Biochemist: The surface in question is a mostly helical face with many acidic side chains, greasy patches between them and a tryptophan on a neighbouring strand. It belongs to a RelE/ParE family toxin of a type II toxin-antitoxin system from Bacteroidota, possibly just one domain of it. The target sequence is: MRVNWSKAALSQLEKALDFISGQGFIDYAIEVEDGIVSRIENLPENYNIYPIDKYKNGNDGSFRAFEFNEYRVSYRIKKSEIKILRIRHTSRKPLNY
The binder is a nanobody, numbered sequentially along its chain, and it starts as: QVQLVESGGGLVQAGGSLRLSCVVSGSIFSIYLMGWYRQAPGKQRELVAAINSNGLTYYVDSVKGRFTISKDNAKKTVYLQMNSLKPEDTADYFCNLLVLSSNAERVWGQGTQVTVSS

Predicted starting complex, target first:
């Protein structure tokens, strides 16, 4: 089982890191990046330890999410892959999808 | 596949200067949060300096005013200019960067040794 990032998730991580580092918090930007990426890399072995994503309309149980340092990472479990769908700051109004 | 190659380390007298280079090779779309780390024998690796995509910089207090991080996007190179070197700066220096391509991956170089003699 492999991990695939959507273009949206990559862009959202980039924008989050640029925002944090642009405020002068480069140490924290690195912590956020490391924490998110390491949890994503661990998903192939532990994909079902995180809750079902309550913001996914019509969720058949394959859409899950975790939160780290005020960021919510949404992913989908498929037969041969885990797809990273979006990364959003938890202070923003949640969007259903 | 992204690779980092550091160069510019060596032996220098206290008060001297060195310029480290970190050349990025491979197919990449974006490079974010570039940094220099150092590791002295028996110590943990520490962040020394970092630069974001917009050119904003960070320095650990012990090197402020002495070290300057910069980048040249056209040459895919990150630099660390080290002035007024002290024996305490002796370490193996590593560059590191976040690559956003088909995956998000933090890539490390193999390091370059800096030795500052008193």
């Amino acid at each position: 089982m492999r991990v695939n990032w959507s273009k949206a998730a990559l862009s959202q991580l980039e924008k989050a890191l640029d925002f944090i580092s642009g405020q002068g918090f480069i140490d924290y930007a690195i912590e956020v990046e490391d924490g998110i990426v390491s949890r994503i890399e661990n998903l192939p072995e532990n994909y079902n330890i995180y809750p079902i994503d309550k913001y996914k309309n019509g969720n058949d149980g394959s859409f899950r999410a975790f939160e780290f340092n005020e960021y919510r990472v949404s992913y989908r479990i498929k037969k041969s892959e885990i797809k990273i769908l979006r990364i959003r700051h938890t202070s923003r109004k949640p969007l259903n999808y | 596949q992204v690779q980092l190659v550091e160069s510019g380390g060596g032996l220098v007298q206290a008060g001297g200067s060195l310029r480290l280079s970190c050349v990025v090779s491979g197919s990449i779309f974006s490079i974010y949060l570039m940094g220099w780390y150092r590791q002295a024998p028996g110590k943990q690796r520490e962040l020394v300096a970092a630069i974001n995509s917009n050119g904003l910089t960070y320095y650990v207090d012990s090197v402020k005013g002495r070290f300057t991080i910069s980048k040249d996007n056209a040459k895919k190179t990150v630099y660390l200019q080290m002035n007024s070197l002290k024996p305490e700066d002796t370490a193996d220096y590593f560059c590191n960067l976040l690559v956003l391509s088909s995956n998000a991956e933090r890539v490390w170089g193999q390091g370059t040794q800096v030795t500052v003699s008193s």
How firm is the evidence?

Structural biologist: Every structure and every binding outcome we discuss is a computer prediction, not a measurement. Each round is compared with the running best, which at this point is the starting design.

Biochemist: The first round pairs p.Leu33Ile in CDR1 with p.Leu100Phe in CDR3. What happens?

Structural biologist: The pair comes out level in the prediction, so neither mutation is kept. Residue 33 shifts its packing from the target's Leu17 and Ala29 to Ile30, while residue 100 stays against Glu14. The binder's Tyr32 gives up its contacts with Glu14 and hydrogen-bonds instead to Ser21 and to the backbone of Leu17 and Asp18. Swapping one hydrophobic side chain for another probably preserves the character of both spots.

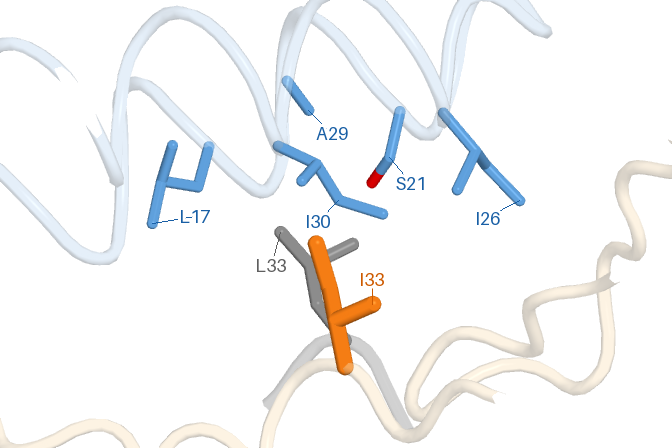
Close-up of p.Leu33Ile, with the old side chain in gray, the new one in orange and the target's Leu17, Ser21, Ile26, Ala29 and Ile30 in blue. Dashes in these pictures mark polar contacts in a single prediction; the discussion ignores those that don't recur across predictions.

Biochemist: Next, p.Tyr58Phe in CDR2 removes a single hydroxyl. Does that matter?

Structural biologist: The predicted effect is neutral, and Tyr58 stays in the running best. Tyrosine packs on the target's Ile26 and Asp27 and also hydrogen-bonds to Asp27. Phenylalanine keeps the packing and loses the hydrogen bond, so the ring seems to count for more than the hydroxyl.

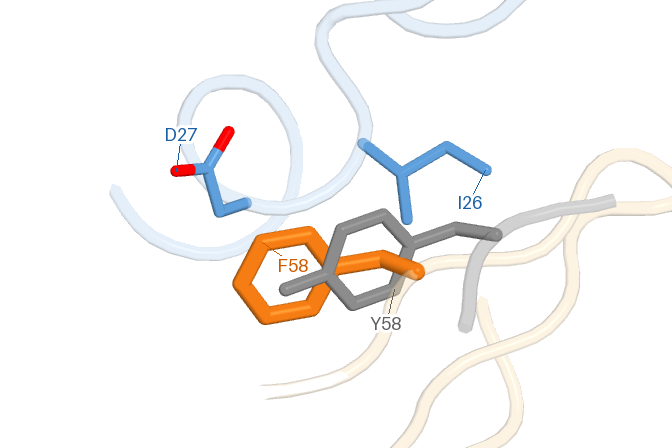
Close-up of p.Tyr58Phe beside the target's Ile26 and Asp27.

Biochemist: Then p.Ala50Leu in CDR2 goes in together with p.Ser101Ala in CDR3. One side chain grows and the other loses its hydroxyl.

Structural biologist: The double mutant is predicted to bind worse and is dropped. In the running best, Ala50 only grazes Ile26 and Ser101 only grazes Leu10. With both changed, the model finds no placement it trusts. The bulkier leucine may crowd its surroundings, but the round cannot separate the two.

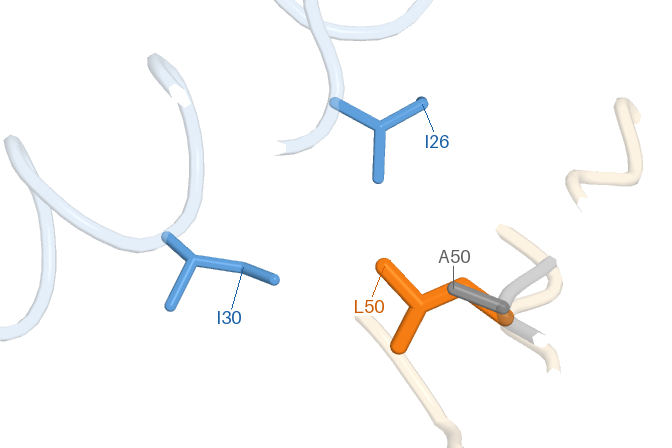
Close-up of p.Ala50Leu with the target's Ile26 and Ile30.

Biochemist: The next round changes three positions: p.Asn52Leu and p.Tyr58Glu in CDR2, and p.Leu100Glu in CDR3.

Structural biologist: This one comes out behind in the prediction, and the running best stands. Asn52 had hydrogen-bonded to and packed on Ser21, Tyr58 had held Ile26 and Asp27, and Leu100 had rested on Glu14. None of those contacts can be relied on in the variant. Two new negative charges facing acidic residues are a likely problem, though the blame can't be divided among the three.

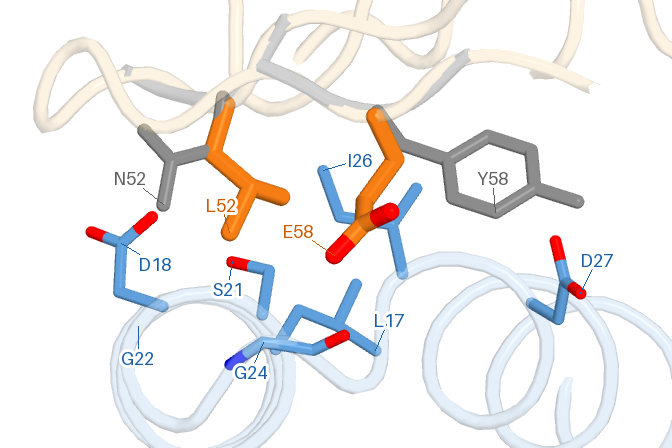
Close-up of p.Tyr58Glu and p.Asn52Leu, the variant laid onto the earlier design's pose, with the target's Leu17, Asp18, Ser21, Gly22, Gly24, Ile26 and Asp27.

Biochemist: What about p.Tyr58Gly with p.Ser101Leu, which strips one side chain away and enlarges another?

Structural biologist: The predicted effect is negative, so both are set aside. Glycine has no side chain to replace the tyrosine's packing on Ile26 and Asp27, which may be the main loss. Leu101 takes over from a serine that made only slight contact with Leu10, and its share is unknown. The predicted complex is too uncertain to read new contacts from.

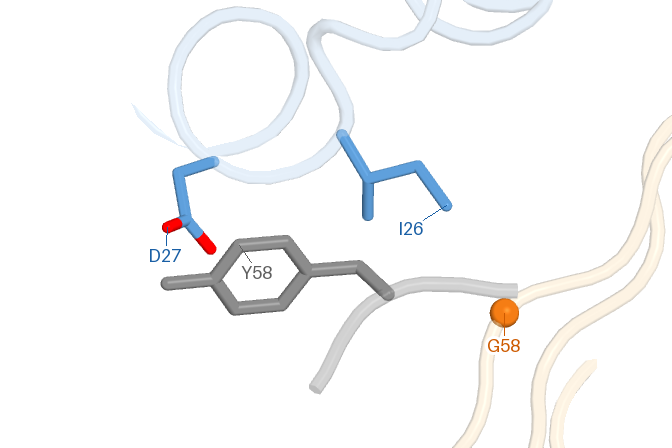
Close-up of p.Tyr58Gly with the target's Ile26 and Asp27.

Biochemist: Position 58 changes again, to a flexible hydrophobic residue: p.Tyr58Met, with p.Ser101Val and p.Arg106Tyr, both in CDR3.

Structural biologist: The triple mutant is predicted to bind worse and goes no further. Arg106 forms a salt bridge with the target's Glu33 and Asp34, and an uncharged tyrosine can't replace that. The aromatic ring at 58 is gone as well. Either loss could matter, and the model offers no dependable pose to decide between them.

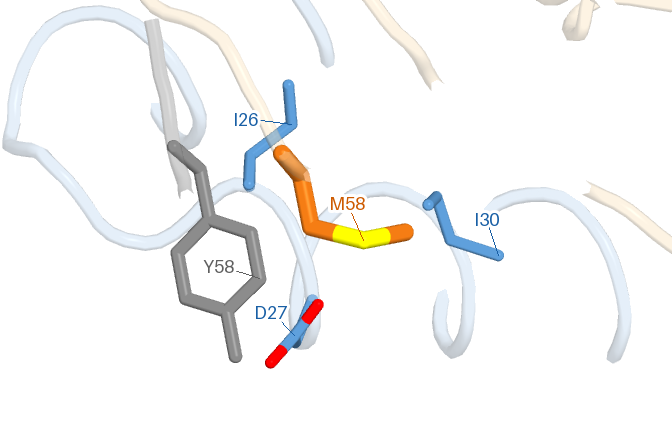
Close-up of p.Tyr58Met with the target's Ile26, Asp27 and Ile30.

Biochemist: Now a mutation on its own, p.Leu100Gln in CDR3, similar in length but polar.

Structural biologist: It comes out behind in the prediction, and Leu100 remains. The leucine packs on Glu14; with glutamine, the binder's placement is no longer reliable. As this is a single change, the penalty belongs to it, and the likely reason is that the spot prefers a hydrophobic side chain.

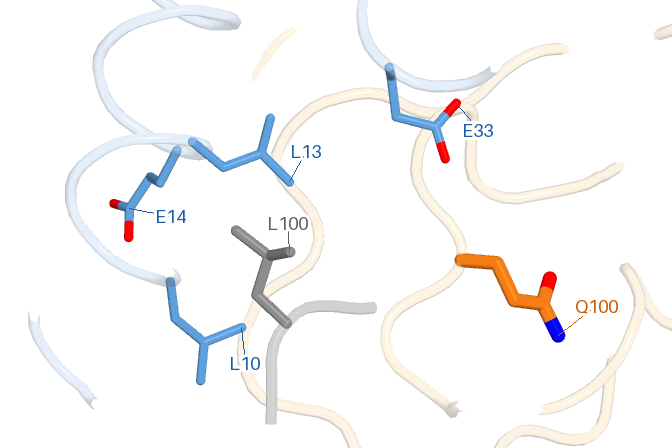
Close-up of p.Leu100Gln, the variant laid onto the earlier design's pose, with the target's Leu10, Leu13, Glu14 and Glu33.

Biochemist: The next three are p.Ser30Arg and p.Leu33Met in CDR1, with p.Leu98Asp in CDR3.

Structural biologist: The predicted effect is negative, and the running best is unchanged. Ser30 had brushed Glu14, Leu33 had packed on Leu17 and Ala29, and Leu98 had packed on Glu33. Putting an aspartate next to that glutamate invites repulsion, which makes p.Leu98Asp a suspect, but nothing here isolates it.

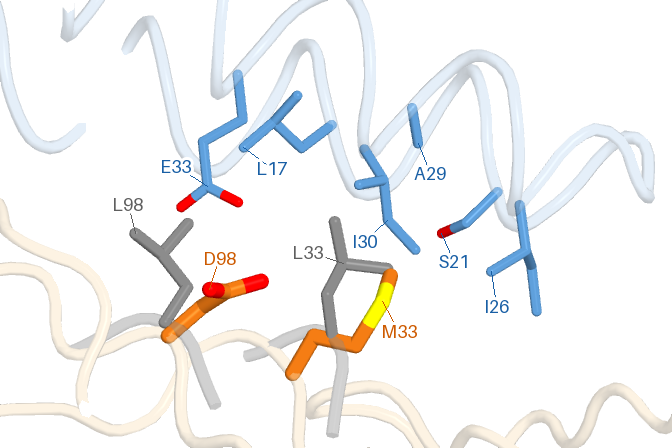
Close-up of p.Leu33Met and p.Leu98Asp with the target's Leu17, Ser21, Ile26, Ala29, Ile30 and Glu33.

Biochemist: And p.Leu56Asn in CDR2, a hydrophobic side chain exchanged for a neutral polar one?

Structural biologist: The two designs are predicted to bind about equally well, so Leu56 stays. Leucine packs on Gly22, whereas asparagine makes only light contact with Ser21, Gly22 and Ile26. This edge of the interface apparently doesn't depend on a greasy side chain.

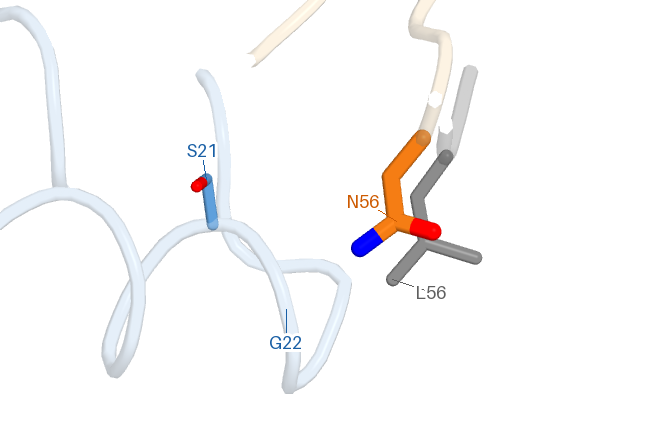
Close-up of p.Leu56Asn with the target's Ser21 and Gly22.

Biochemist: Back in CDR1, p.Ile31Lys introduces a positive charge.

Structural biologist: It is predicted to bind far better, and Lys31 joins the running best. Isoleucine had no steady contact with the target. Lysine lies lightly against Glu14 and Asp18, and the binder's Leu98 gains packing on Val37. Attraction between the lysine and those two acids is the natural inference.

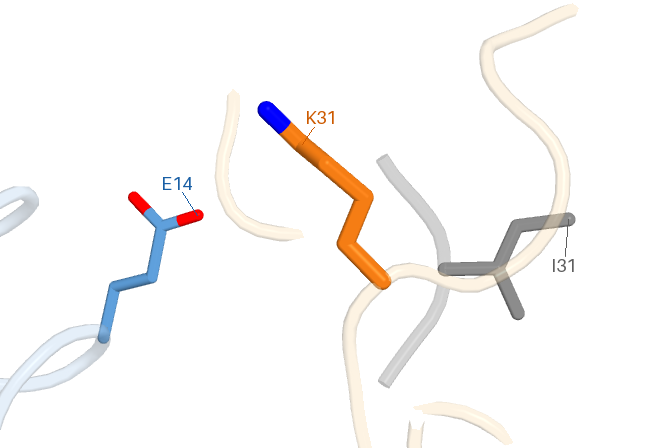
Close-up of p.Ile31Lys, the old binder laid onto the new pose, with the target's Glu14.

Biochemist: With Lys31 in place, the next round rearranges charge at the end of CDR3: p.Glu105Arg and p.Arg106Lys.

Structural biologist: The pair comes out level in the prediction and is not adopted. Lys106 keeps the salt bridge with Glu33 and Asp34 and packs on Glu33 and Val37. Arg105 gains only faint contact with Val37 and Glu41, and Asn52 loses a hydrogen bond to the backbone of Ser21. Keeping a positive charge at 106 probably explains why the swap is tolerated.

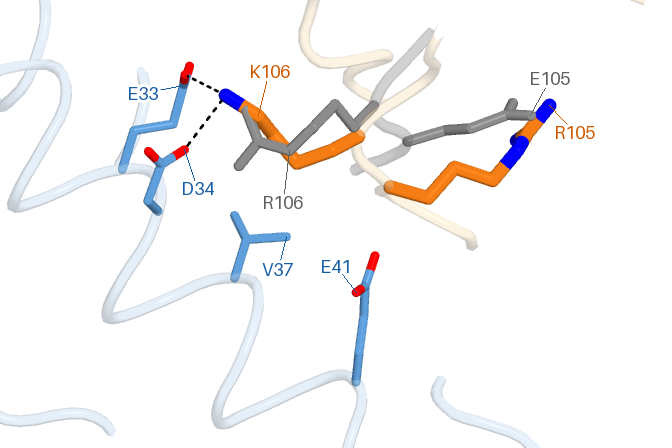
Close-up of p.Arg106Lys and p.Glu105Arg with the target's Glu33, Asp34, Val37 and Glu41.

Biochemist: Still in CDR3, p.Ser102Thr comes with p.Ala104Gln.

Structural biologist: The predicted effect is strongly negative, and both are discarded. Ala104 packs on the strand tryptophan, Trp5, and Ser102 sits loosely near Trp5 and Leu10. Both replacements are larger, so crowding around the tryptophan is plausible. The model can't place the variant with confidence, and which mutation does the harm stays open.

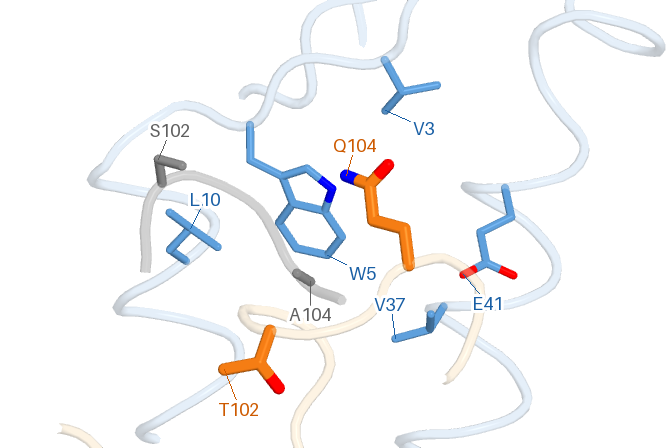
Close-up of p.Ser102Thr and p.Ala104Gln, the variant laid onto the earlier design's pose, with the target's Val3, Trp5, Leu10, Val37 and Glu41.

Biochemist: Now p.Leu33Ile returns, this time alongside p.Glu105Arg and p.Arg106Lys.

Structural biologist: The trio is predicted to bind better, and all three mutations enter the running best. Residue 33 moves from packing on Ile26, Ala29 and Ile30 to packing on Ser21 and Ile30. Lys106 holds its salt bridge, Arg105 makes no steady contact, and Leu98 loses Val37. The charge pair alone was neutral, so Ile33 seems to add something in this setting, though the contacts don't show why.

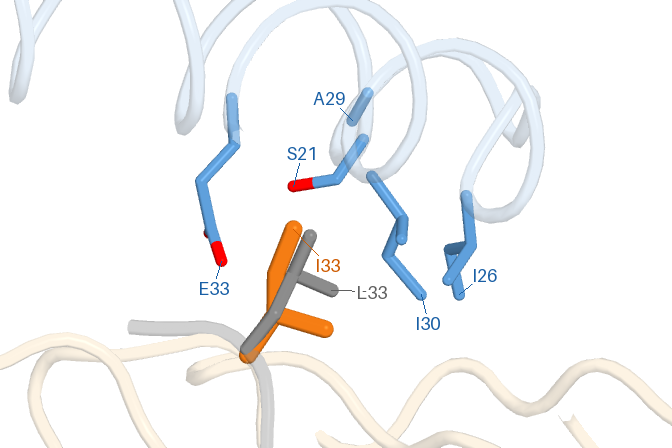
Close-up of p.Leu33Ile with the target's Ser21, Ile26, Ala29, Ile30 and Glu33.

Biochemist: Position 56 took a neutral asparagine without a change in rank. What does a charged p.Leu56Asp do?

Structural biologist: It comes out behind in the prediction, so Leu56 is retained. The packing on Gly22 gives way to weak contact with Ser21 and Ile26. Tyr32 gains contacts with Glu14 and Ile33 packs on Ala29, yet neither makes up the difference. Since asparagine was tolerated, the negative charge is the likelier fault on such an acidic surface.

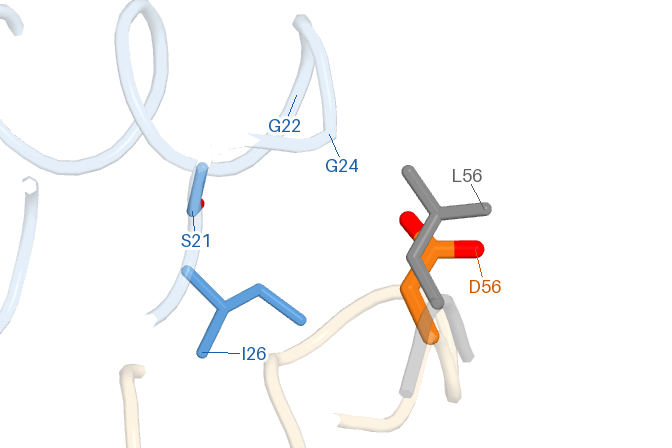
Close-up of p.Leu56Asp with the target's Ser21, Gly22, Gly24 and Ile26.

Biochemist: The same p.Leu56Asp is then combined with p.Phe29Ser in CDR1 and p.Leu100Phe in CDR3.

Structural biologist: The combination is predicted to bind far worse and is rejected. Ser29 just touches Glu14, Phe100 packs there as leucine did, and Lys31 now packs on Asp18. Asp56 again makes only weak contacts, with Ser21, Gly22 and Ile26. Its charge is a reasonable suspect, but this round alone can't settle the matter.

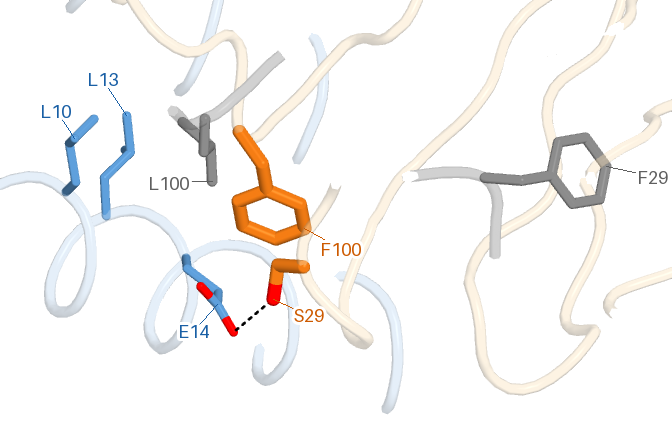
Close-up of p.Leu100Phe and p.Phe29Ser with the target's Leu10, Leu13 and Glu14.

Biochemist: So what if Leu56 is left alone, and only p.Phe29Ser and p.Leu100Phe are made?

Structural biologist: That pair comes out ahead in the prediction, and both mutations are carried forward. It also pins the previous round's loss on p.Leu56Asp. Ser29 hydrogen-bonds to Glu14, where phenylalanine had no steady contact. Phe100 spreads over Leu10, Leu13 and Glu14, Lys31 packs on Asp18, and Leu98 regains Val37, while Asn52 stops packing on Ser21. A small polar residue suits a spot beside a glutamate, but the pair shares the credit for now.

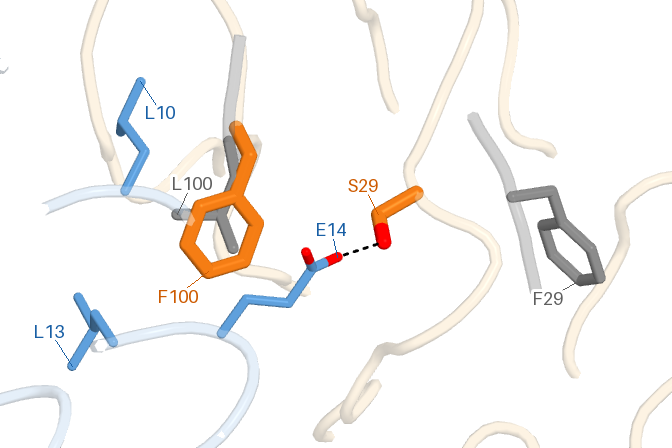
Close-up of p.Leu100Phe and p.Phe29Ser with the target's Leu10, Leu13 and Glu14.

Biochemist: Reverting one half, p.Phe100Leu, should help divide that credit.

Structural biologist: The predicted effect is neutral, and Phe100 stays. Leucine packs on Glu14 alone, and Leu98 loses Val37 again. As the smaller side chain does about as well, most of the previous gain probably comes from Ser29.

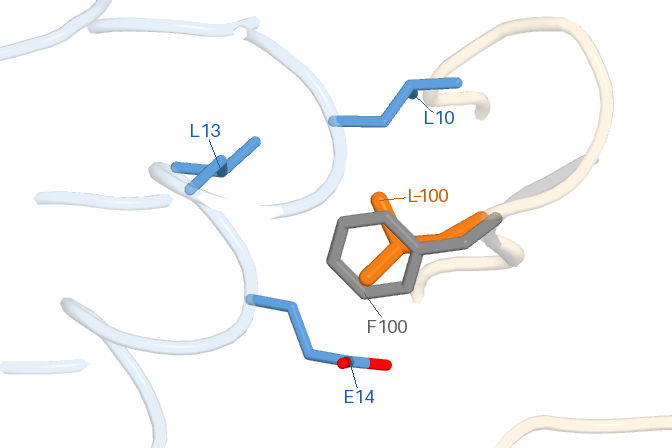
Close-up of p.Phe100Leu with the target's Leu10, Leu13 and Glu14.

Biochemist: Position 58 is now tested alone with a long, positively charged residue, p.Tyr58Arg.

Structural biologist: It is predicted to bind far worse, and Tyr58 is kept. Arginine could in principle attract Asp27, but the tyrosine's packing on Ile26 and Asp27 is no longer dependable. Charge evidently doesn't replace the aromatic ring here.

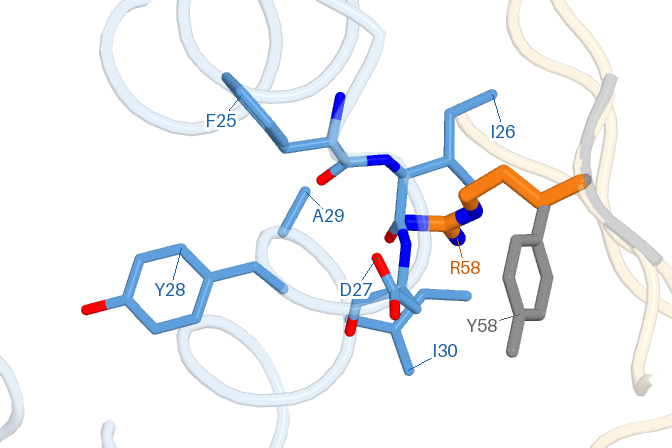
Close-up of p.Tyr58Arg, the variant laid onto the earlier design's pose, with the target's Phe25, Ile26, Asp27, Tyr28, Ala29 and Ile30.

Biochemist: And the triple p.Ser29Thr, p.Tyr58Leu and p.Phe100His?

Structural biologist: It falls far behind in the prediction, and the running best is untouched. The contacts at stake are Ser29 with Glu14, Tyr58 with Ile26 and Asp27, and Phe100 with Leu10, Leu13 and Glu14; none is secure in the variant. Losing the ring at 58 fits the earlier rounds, but the three can't be separated.

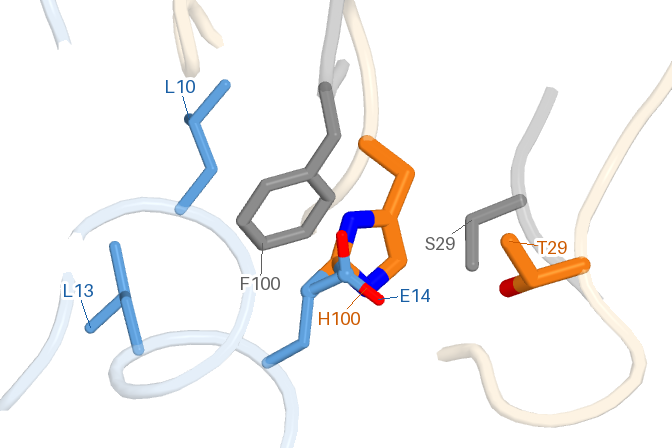
Close-up of p.Phe100His and p.Ser29Thr with the target's Leu10, Leu13 and Glu14.

Biochemist: Where does that leave the design?

Structural biologist: The overall best carries Ser29, Lys31, Ile33, Phe100, Arg105 and Lys106, and is predicted to bind far better than the start. Its sequence is: QVQLVESGGGLVQAGGSLRLSCVVSGSISSKYIMGWYRQAPGKQRELVAAINSNGLTYYVDSVKGRFTISKDNAKKTVYLQMNSLKPEDTADYFCNLLVFSSNARKVWGQGTQVTVSS

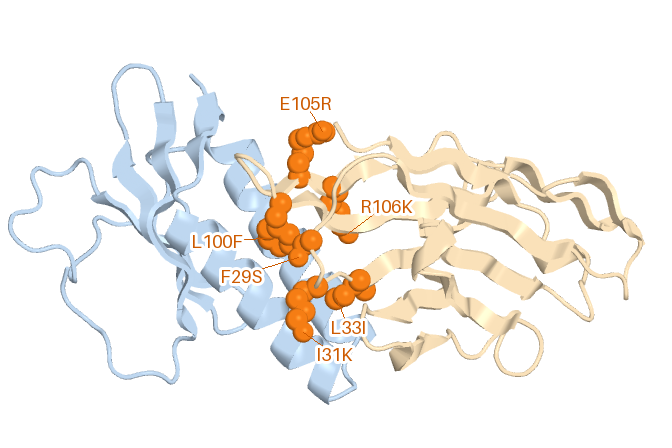
The whole final complex, with the target in pale blue, the binder in pale orange and the side chains that differ from the start as orange spheres.

Biochemist: What does this target want from a binder, then?

Structural biologist: The predictions favor positive charge over the acidic helices. Lysine at 31, near Glu14 and Asp18, gives the clearest single gain, and either arginine or lysine at 106 can bridge Glu33 and Asp34. A small polar serine at 29 probably helps by reaching Glu14.

Biochemist: And the hydrophobic positions?

Structural biologist: Position 58 favors an aromatic ring against Ile26 and Asp27; tyrosine and phenylalanine rank alike, while arginine alone is heavily penalized. Position 100 accepts leucine or phenylalanine near Leu10, Leu13 and Glu14, but not glutamine. Position 33 takes leucine or isoleucine, with isoleucine favored in one context. Leu98, against Glu33 and Val37, looks worth keeping, though it was only changed in company.

Biochemist: What should be avoided?

Structural biologist: Above all, negative charge facing this acidic surface. Position 56 shows it best, tolerating leucine or asparagine but not aspartate. Larger residues near Trp5, at 102 and 104, also look risky, though those two were only tried together. Asn103 packs on Trp5 too, but it was never varied, so its importance remains a guess.